A tyrosine near the start of a helix, flanked by a glycine and a nearby leucine, is the landmark of this site on eukaryotic 40S ribosomal protein S12. Charged residues ring this greasy patch, and a 69-residue minibinder lies across it. All the structures here come from modelling, and each effect on binding is a prediction drawn from those models, with nothing measured.

The target sequence is: MDADTAGGDVPQQVEVGEGGGGGGAMTIKDALKEVLSNALCHDGVARGLREAVKALDKRQALLCLLAKNCNEAGYSRLVEALCNEHNIKLLKIEDKEELGEWVGLCKIDKEGKPRKVVKCSCAVVKEVSGDTEAWAVVQDYIKSKGGAI

The starting binder is: DNDEDFEEFLEIIEYLYVLAFRLIKKNKKVDAKKFRKKIEAVKKIKIDPKNYKDAMEALIDILEELLKQ

Co-folded model of the target and the binder:
């Protein structure tokens, strides 16, 4: 039984941030970056609120990422409600600029540094490679946070 | 930078209207007349670079309520 939750009573939301991490293992951030990178190669990421909301509504989502510092508080409520309605796991990221970089919404200058990072408040993973180690780390992270109840 | 945000959010607003009407039609238990009135009130707000956030918040309130049905 998945922690004996009946749904609706227990949020399917787990925060991703520096506050819980840093303990010498692969960070959840590193795993998320790899999952997103792999998914982008297969057009498997919905980037931005419009695409993310559509993917959630169509139940195409395997994982949803939401920035905690989203300027649009109403969007956070919408994304949370959709994830809860469709039983999609939601991970909250501290910084929308960081999420924007992870999903490739940036330009790399001639010096190899990211520039013109477009903030991304929400992203949805629609596809995952079946052999990615990073996906296993993400799933373990979610299970440890939700299973420790 | 803020001007580019408006163009992005305009597309989101249009989708939110579509989503709201679809949710009303899909869920027979919803008071369609009540929610259509709410949506029409938001549509009367002229959407421009200075007020799009008000329209978005109003639509999101409606959608959140619809999703709880």
């Amino acid at each position: 039984m998945d922690a004996d939750t009946a749904g609706g009573d227990v949020p399917q939301q787990v925060e991703v941030g520096e506050g819980g991490g840093g303990g010498g293992a692969m960070t959840i951030k590193d795993a998320l970056k790899e999952v997103l990178s792999n998914a982008l190669c297969h057009d498997g990421v919905a980037r931005g609120l419009r695409e993310a909301v559509k993917a959630l509504d169509k139940r195409q989502a395997l994982l949803c990422l939401l920035a905690k510092n989203c300027n649009e508080a109403g969007y956070s409520r919408l994304v949370e409600a959709l994830c809860n309605e469709h039983n999609i796991k939601l991970l909250k990221i501290e910084d929308k600029e960081e999420l924007g970089e992870w999903v490739g919404l940036c330009k790399i200058d001639k010096e190899g540094k990211p520039r013109k990072v477009v903030k991304c408040s929400c992203a949805v993973v629609k596809e995952v490679s079946g052999d990615t180690e990073a996906w296993a780390v993400v799933q373990d992270y979610i299970k440890s946070k939700g299973g420790a109840i | 930078d803020n001007d580019e945000d408006f163009e992005e959010f305009l597309e989101i607003i249009e989708y939110l209207y579509v989503l709201a009407f679809r949710l009303i039609k899909k869920n027979k238990k919803v008071d369609a007349k009540k929610f259509r009135k709410k949506i029409e009130a938001v549509k009367k707000i002229k959407i421009d670079p200075k007020n799009y956030k008000d329209a978005m918040e109003a639509l999101i309130d409606i959608l959140e309520e619809l999703l709880k049905q």

The landmark is the target's Y75, with G74 and L78 close by. The binder's first helix runs past the target's L49, R50, V53, K54 and D57, while its third faces the target's E72, G74, Y75, R77 and L78. Each trial edits the binder and is compared with the parent sequence, the best design up to that point.

Trial 1 makes L19N+E64Q, and predicted binding is weaker. In the parent sequence, L19 on the first helix rests against the target's D57, and E64 on the third forms a salt bridge with the target's R77. The edits put a polar amide in place of a greasy side chain and remove a negative charge. The variant has no reliable pose, and either edit could be responsible, so neither is kept.

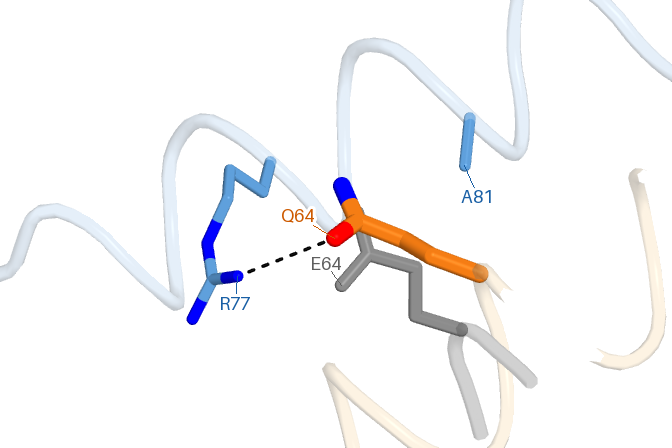
The E64Q edit beside target R77 and A81, with the old side chain in gray, the new one in orange and the target's residues in blue. These views use one predicted model apiece and draw its polar contacts as dashes; some don't hold up in repeat predictions, and the text doesn't count them.

Trial 2 tries E64S alone, with essentially no change in predicted binding. Serine is too short and too neutral to reproduce the salt bridge with the target's R77, so that bridge may be dispensable, although the model cannot place this variant with confidence. This hints that L19N was the costlier edit in trial 1, but serine is not glutamine. E64 stays.

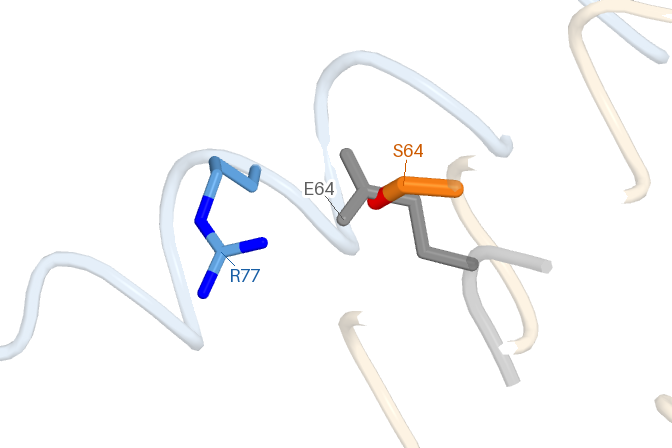
The E64S edit, shown with target R77.

Trial 3, F9Y+L19D, gives a predicted loss. The binder's F9, on the first helix, lies against the target's E72 and Y75, and tyrosine adds a hydroxyl to that ring. Aspartate at 19 would bring a negative charge up to the target's D57, where repulsion is plausible. The new pose is too uncertain to confirm this, and the pair is dropped.

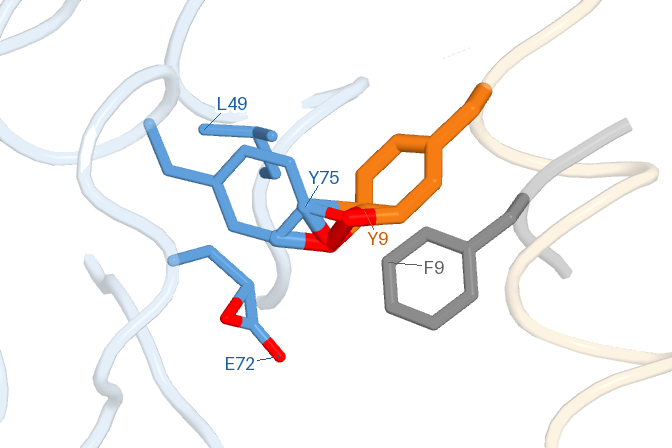
The F9Y edit among target L49, E72 and Y75.

Trial 4 makes F9Y+L19I, and predicted binding holds about level. Again there is no dependable pose, but the comparison with trial 3 is useful because the two variants differ only at position 19. Isoleucine fares better there than aspartate, which suggests that the spot beside the target's D57 suits a hydrocarbon side chain more than a second acid. The parent sequence is unchanged.

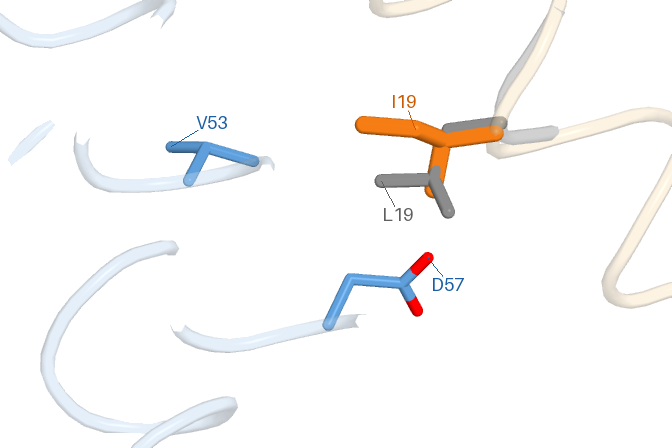
The L19I edit near target V53 and D57, with the variant laid onto the earlier design's pose.

In trial 5, L16E weakens predicted binding. The binder's L16, midway along the first helix, meets the target's L78 in a simple hydrophobic contact. Glutamate would have to give up water to sit there, and leucine offers nothing to compensate its charge. That is the likely cost, though the variant's placement is unresolved. L16 is retained.

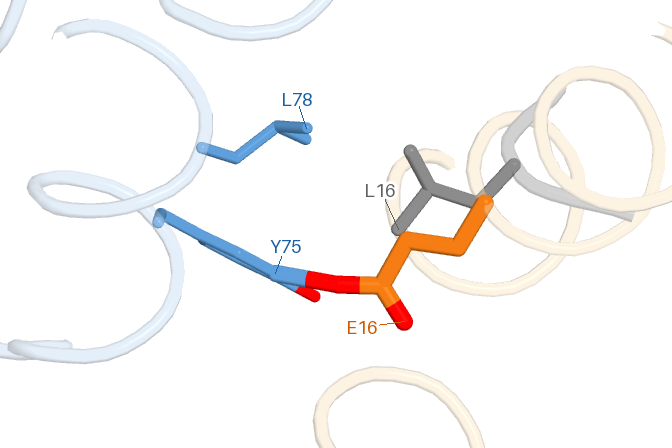
The L16E edit, shown with target Y75 and L78.

Trial 6 introduces E57I and leaves predicted binding much as it was. The binder's E57, on the third helix, has no steady contact with the target, and isoleucine only grazes the target's G74 and R77. A greasier side chain seems to add little when it reaches only the edge of the interface, and the edit is not adopted.

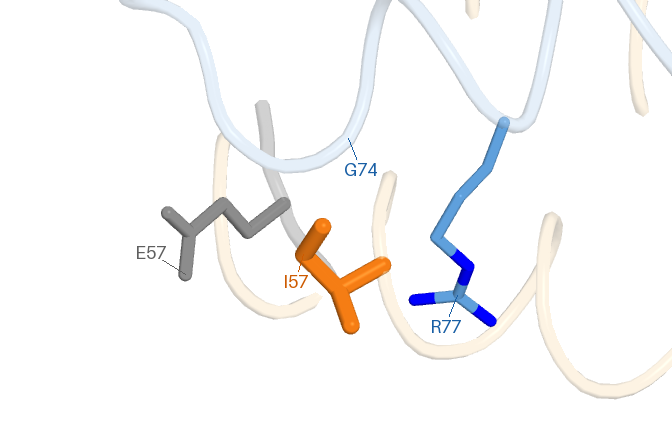
The E57I edit next to target G74 and R77.

With Y15Q+M56V, trial 7 brings a predicted loss. The binder's Y15 spreads its ring over the target's V53 and K54, while M56, on the third helix, leans on the target's Y75. Glutamine lacks the flat aromatic face, and valine lacks methionine's reach. Both could reduce packing, but with two edits and no trustworthy pose, the loss cannot be assigned. Both are discarded.

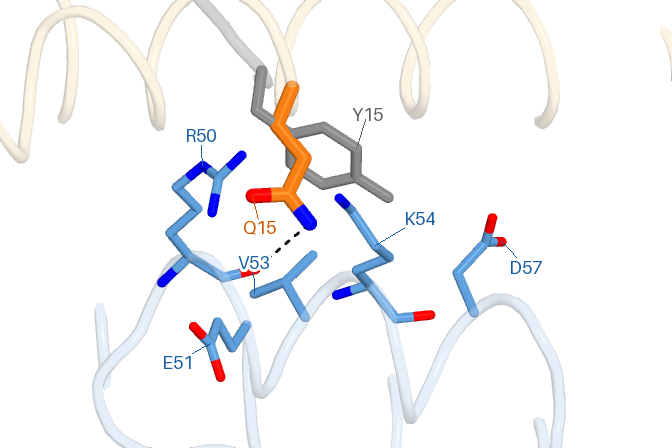
The Y15Q edit with target R50, E51, V53, K54 and D57.

Trial 8 tests I60N, and predicted binding comes out weaker. The binder's I60 sits in the middle of the third helix's contact face, against the target's G74, Y75 and L78. Asparagine is similar in size, but its amide needs hydrogen-bond partners that this mostly nonpolar patch probably cannot supply. The model settles on no clear arrangement, and I60 remains.

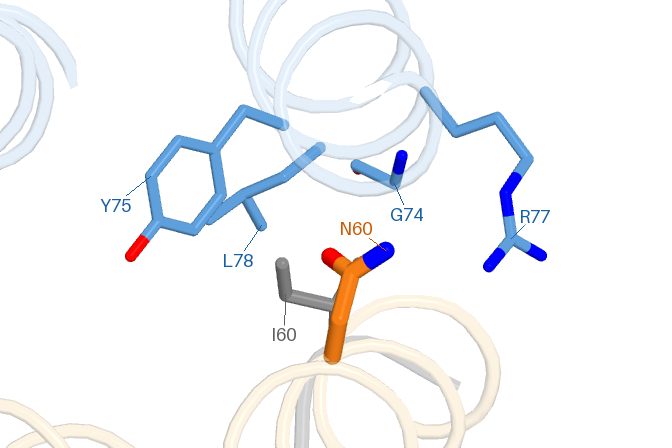
The I60N edit near target G74, Y75, R77 and L78, with the variant laid onto the earlier design's pose.

Trial 9 combines L19I+I60V for a large predicted gain. I19 rests on the target's D57, as leucine did. V60, one carbon smaller than isoleucine, now meets the target's R77 and L78 instead of G74, Y75 and L78. The whole binder shifts: its D5 and F9 gain hydrogen bonds to the target's Y75 that involve backbone atoms, and its E11 comes to lie against the target's R50.

One reading is that a smaller but still nonpolar residue at 60 lets the helices seat more closely. L19I brought no gain in trial 4, but it was accompanied by F9Y there, so neither edit has been isolated. Both enter the parent sequence.

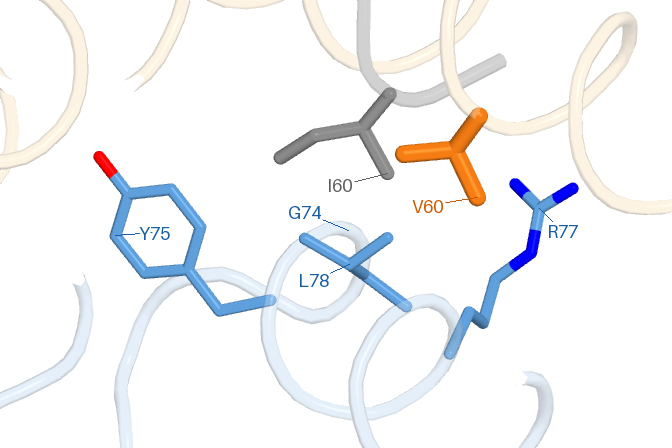
The I60V edit among target G74, Y75, R77 and L78.

Trial 10 makes I12T+M56L, and predicted binding is stronger. On the first helix, T12 keeps isoleucine's contacts with the target's L49 and R50. Threonine has the same branch close to the backbone, and its hydroxyl may be comfortable beside an arginine. L56 keeps the contacts with the target's G74 and Y75 that methionine makes in the shifted pose, and also reaches E72. Elsewhere, the binder's Y52 gains a hydrogen bond to the target's E72, and its E11 gains a backbone hydrogen bond with R50. The credit belongs to the pair, and both edits are carried forward.

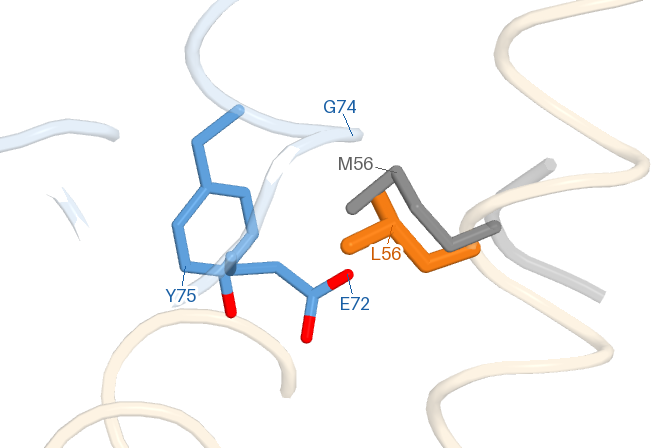
The M56L edit beside target E72, G74 and Y75.

Trial 11 is the single edit A20L, a predicted gain. Neither alanine nor leucine at this first-helix position touches the target steadily, yet the pose moves. The binder's E8 gains a hydrogen bond to the backbone of the target's R50, and F9 settles against the target's E72 and Y75, while D5 and E8 lose their contacts with Y75. The larger side chain may alter how the binder's own helices fit together, but the contacts alone do not explain the result. L20 joins the parent sequence.

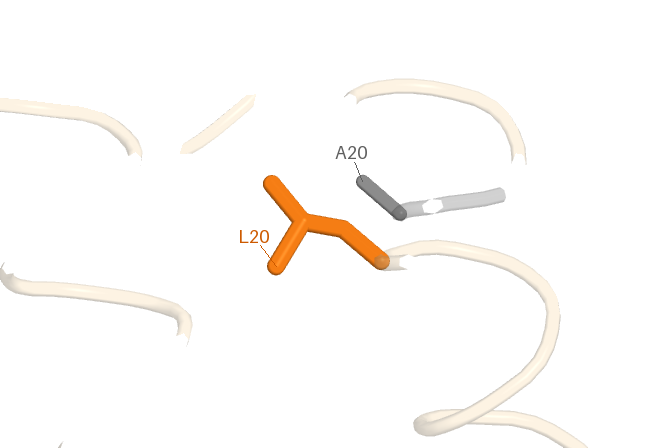
The A20L edit, with no target residue close enough to be drawn.

In trial 12, I19Y+L63D makes predicted binding much weaker. The binder's I19 sits against the target's D57, and L63, on the third helix, just brushes the target's L78 and A81. Tyrosine may be too bulky for the first spot, while aspartate brings a charge near a nonpolar surface and could also unsettle the binder's fold. No convincing pose emerges to distinguish these possibilities, and the pair is rejected.

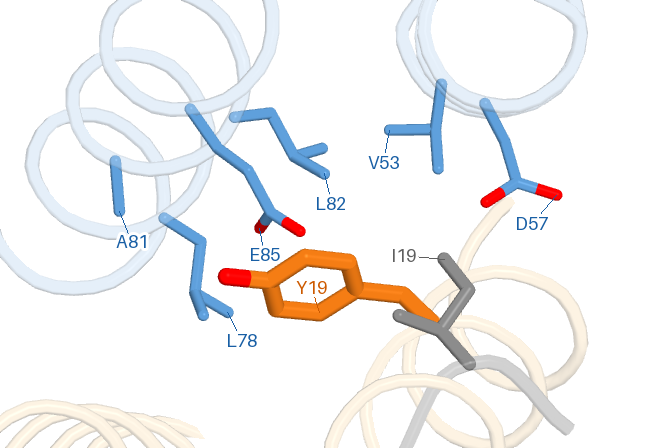
The I19Y edit with target V53, D57, L78, A81, L82 and E85.

Trial 13, E11S+L16K, produces a large predicted loss. In the parent sequence, E11 lies along the target's R50 and forms a salt bridge with it, which serine cannot do. Lysine at 16 would put a charge against the target's L78. The pose is uncertain and the edits are not separated, but together with trial 5 the result fits the idea that position 16 tolerates neither sign of charge. Neither edit is kept.

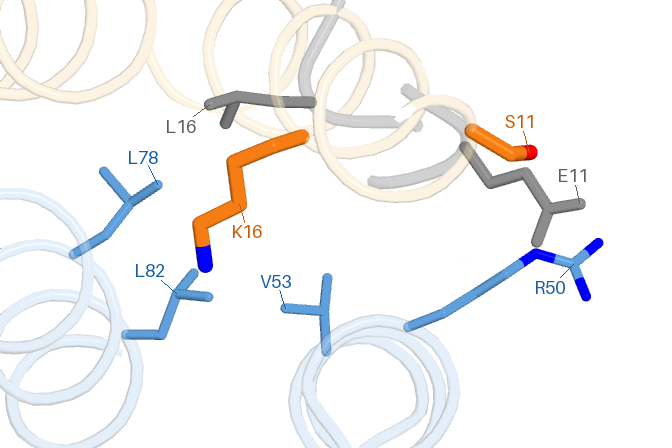
The L16K and E11S edits, shown with target R50, V53, L78 and L82.

Trial 14 makes I13A, and predicted binding weakens. Position 13, on the first helix, has no steady target contact before or after. Even so, the binder's E8 loses its hydrogen bond to the backbone of the target's R50, and F9 loses its packing against E72 and Y75. Backbone hydrogen bonds return between the binder's D5 and F9 and the target's Y75, and between E11 and R50. This partly reverses the changes of trial 11, suggesting that bulk away from the interface helps position the first helix. I13 stays.

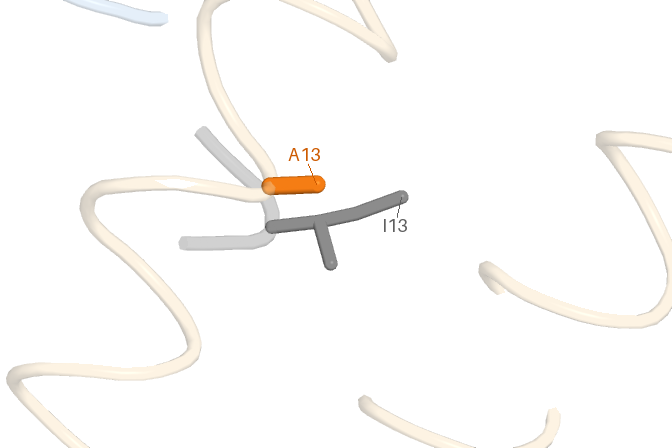
The I13A edit, with no target residue near enough to be drawn.

With K53H+V60Q in trial 15, predicted binding falls sharply. The binder's K53, on the third helix, lies against the target's E72 and forms a salt bridge with it, and the shorter, usually neutral histidine is a poor substitute. Glutamine at 60 would push a longer, polar side chain into the space by the target's R77 and L78. That echoes trial 8, although either edit could contribute and the binder's placement is unclear. The parent sequence stands.

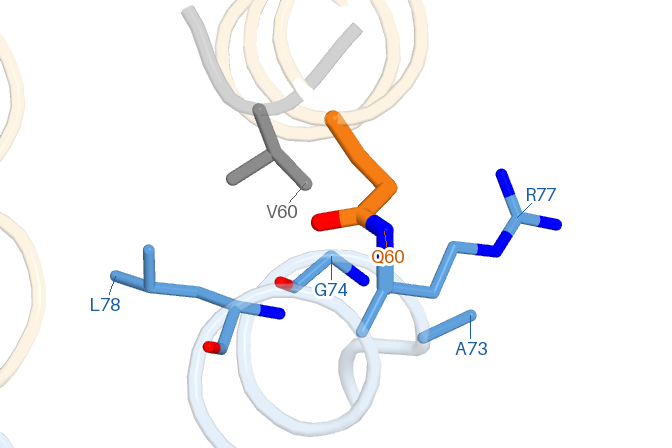
The V60Q edit among target A73, G74, R77 and L78.

Trial 16 pairs E57Y+D61S, and the result is a predicted loss. The binder's E57 only skims the target's A73, G74 and R77, whereas tyrosine rests on G74 and hydrogen-bonds to E72. One turn along the helix, S61 makes a hydrogen bond to the target's R77 where D61 made a salt bridge. The binder's F9 also loses its contact with E72. The tyrosine's new contacts apparently do not make up for what is given away, so more contacts need not mean a better design. The pair is dropped.

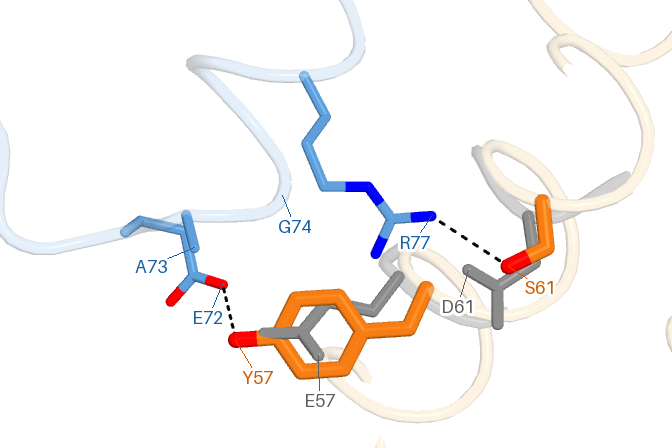
The E57Y and D61S edits with target E72, A73, G74 and R77.

The best design overall is the one from trial 11, carrying I12T+L19I+A20L+M56L+I60V. Its predicted binding is far stronger than that of the starting binder, and its interface is modelled with confidence.

Its sequence is: DNDEDFEEFLETIEYLYVILFRLIKKNKKVDAKKFRKKIEAVKKIKIDPKNYKDALEALVDILEELLKQ

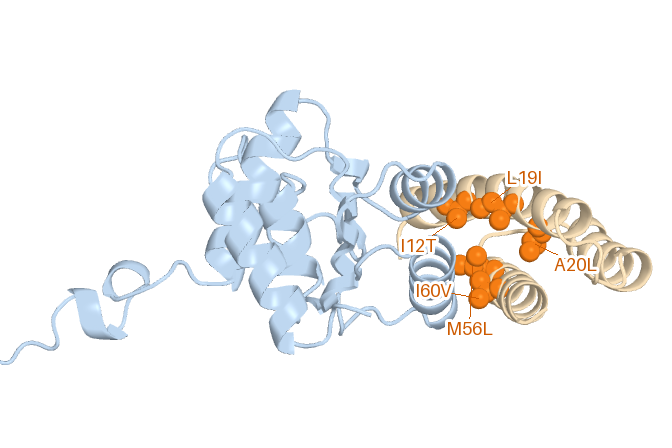
The whole final complex, with the target in pale blue, the binder in pale orange and the side chains that differ from the start as orange spheres.

For this target, the predictions favor a nonpolar center made of modestly sized side chains. The binder's L16 and V60 meet the target's L78, with L56 against G74 and the F9 ring against E72 and Y75. Along the first helix, T12 meets the target's L49, the Y15 ring covers V53 and K54 and hydrogen-bonds to D57, and I19 also rests on D57. Away from the interface, the larger hydrophobic residues I13 and L20 are preferred to alanine.

Around that center, the favored design pairs opposite charges: the binder's E11 with the target's R50, R22 with D57, K53 with E72, and D61 and E64 with R77. Only E64 was changed alone, and it appeared dispensable in the starting design. The predictions argue against a charge at binder position 16, a polar amide at 60 and an acid at 19. Less certainly, because the edits came in pairs, they also discourage asparagine or tyrosine at 19, aspartate at 63, loss of the ring at 15, and removal of the charges at 11, 53 and 61.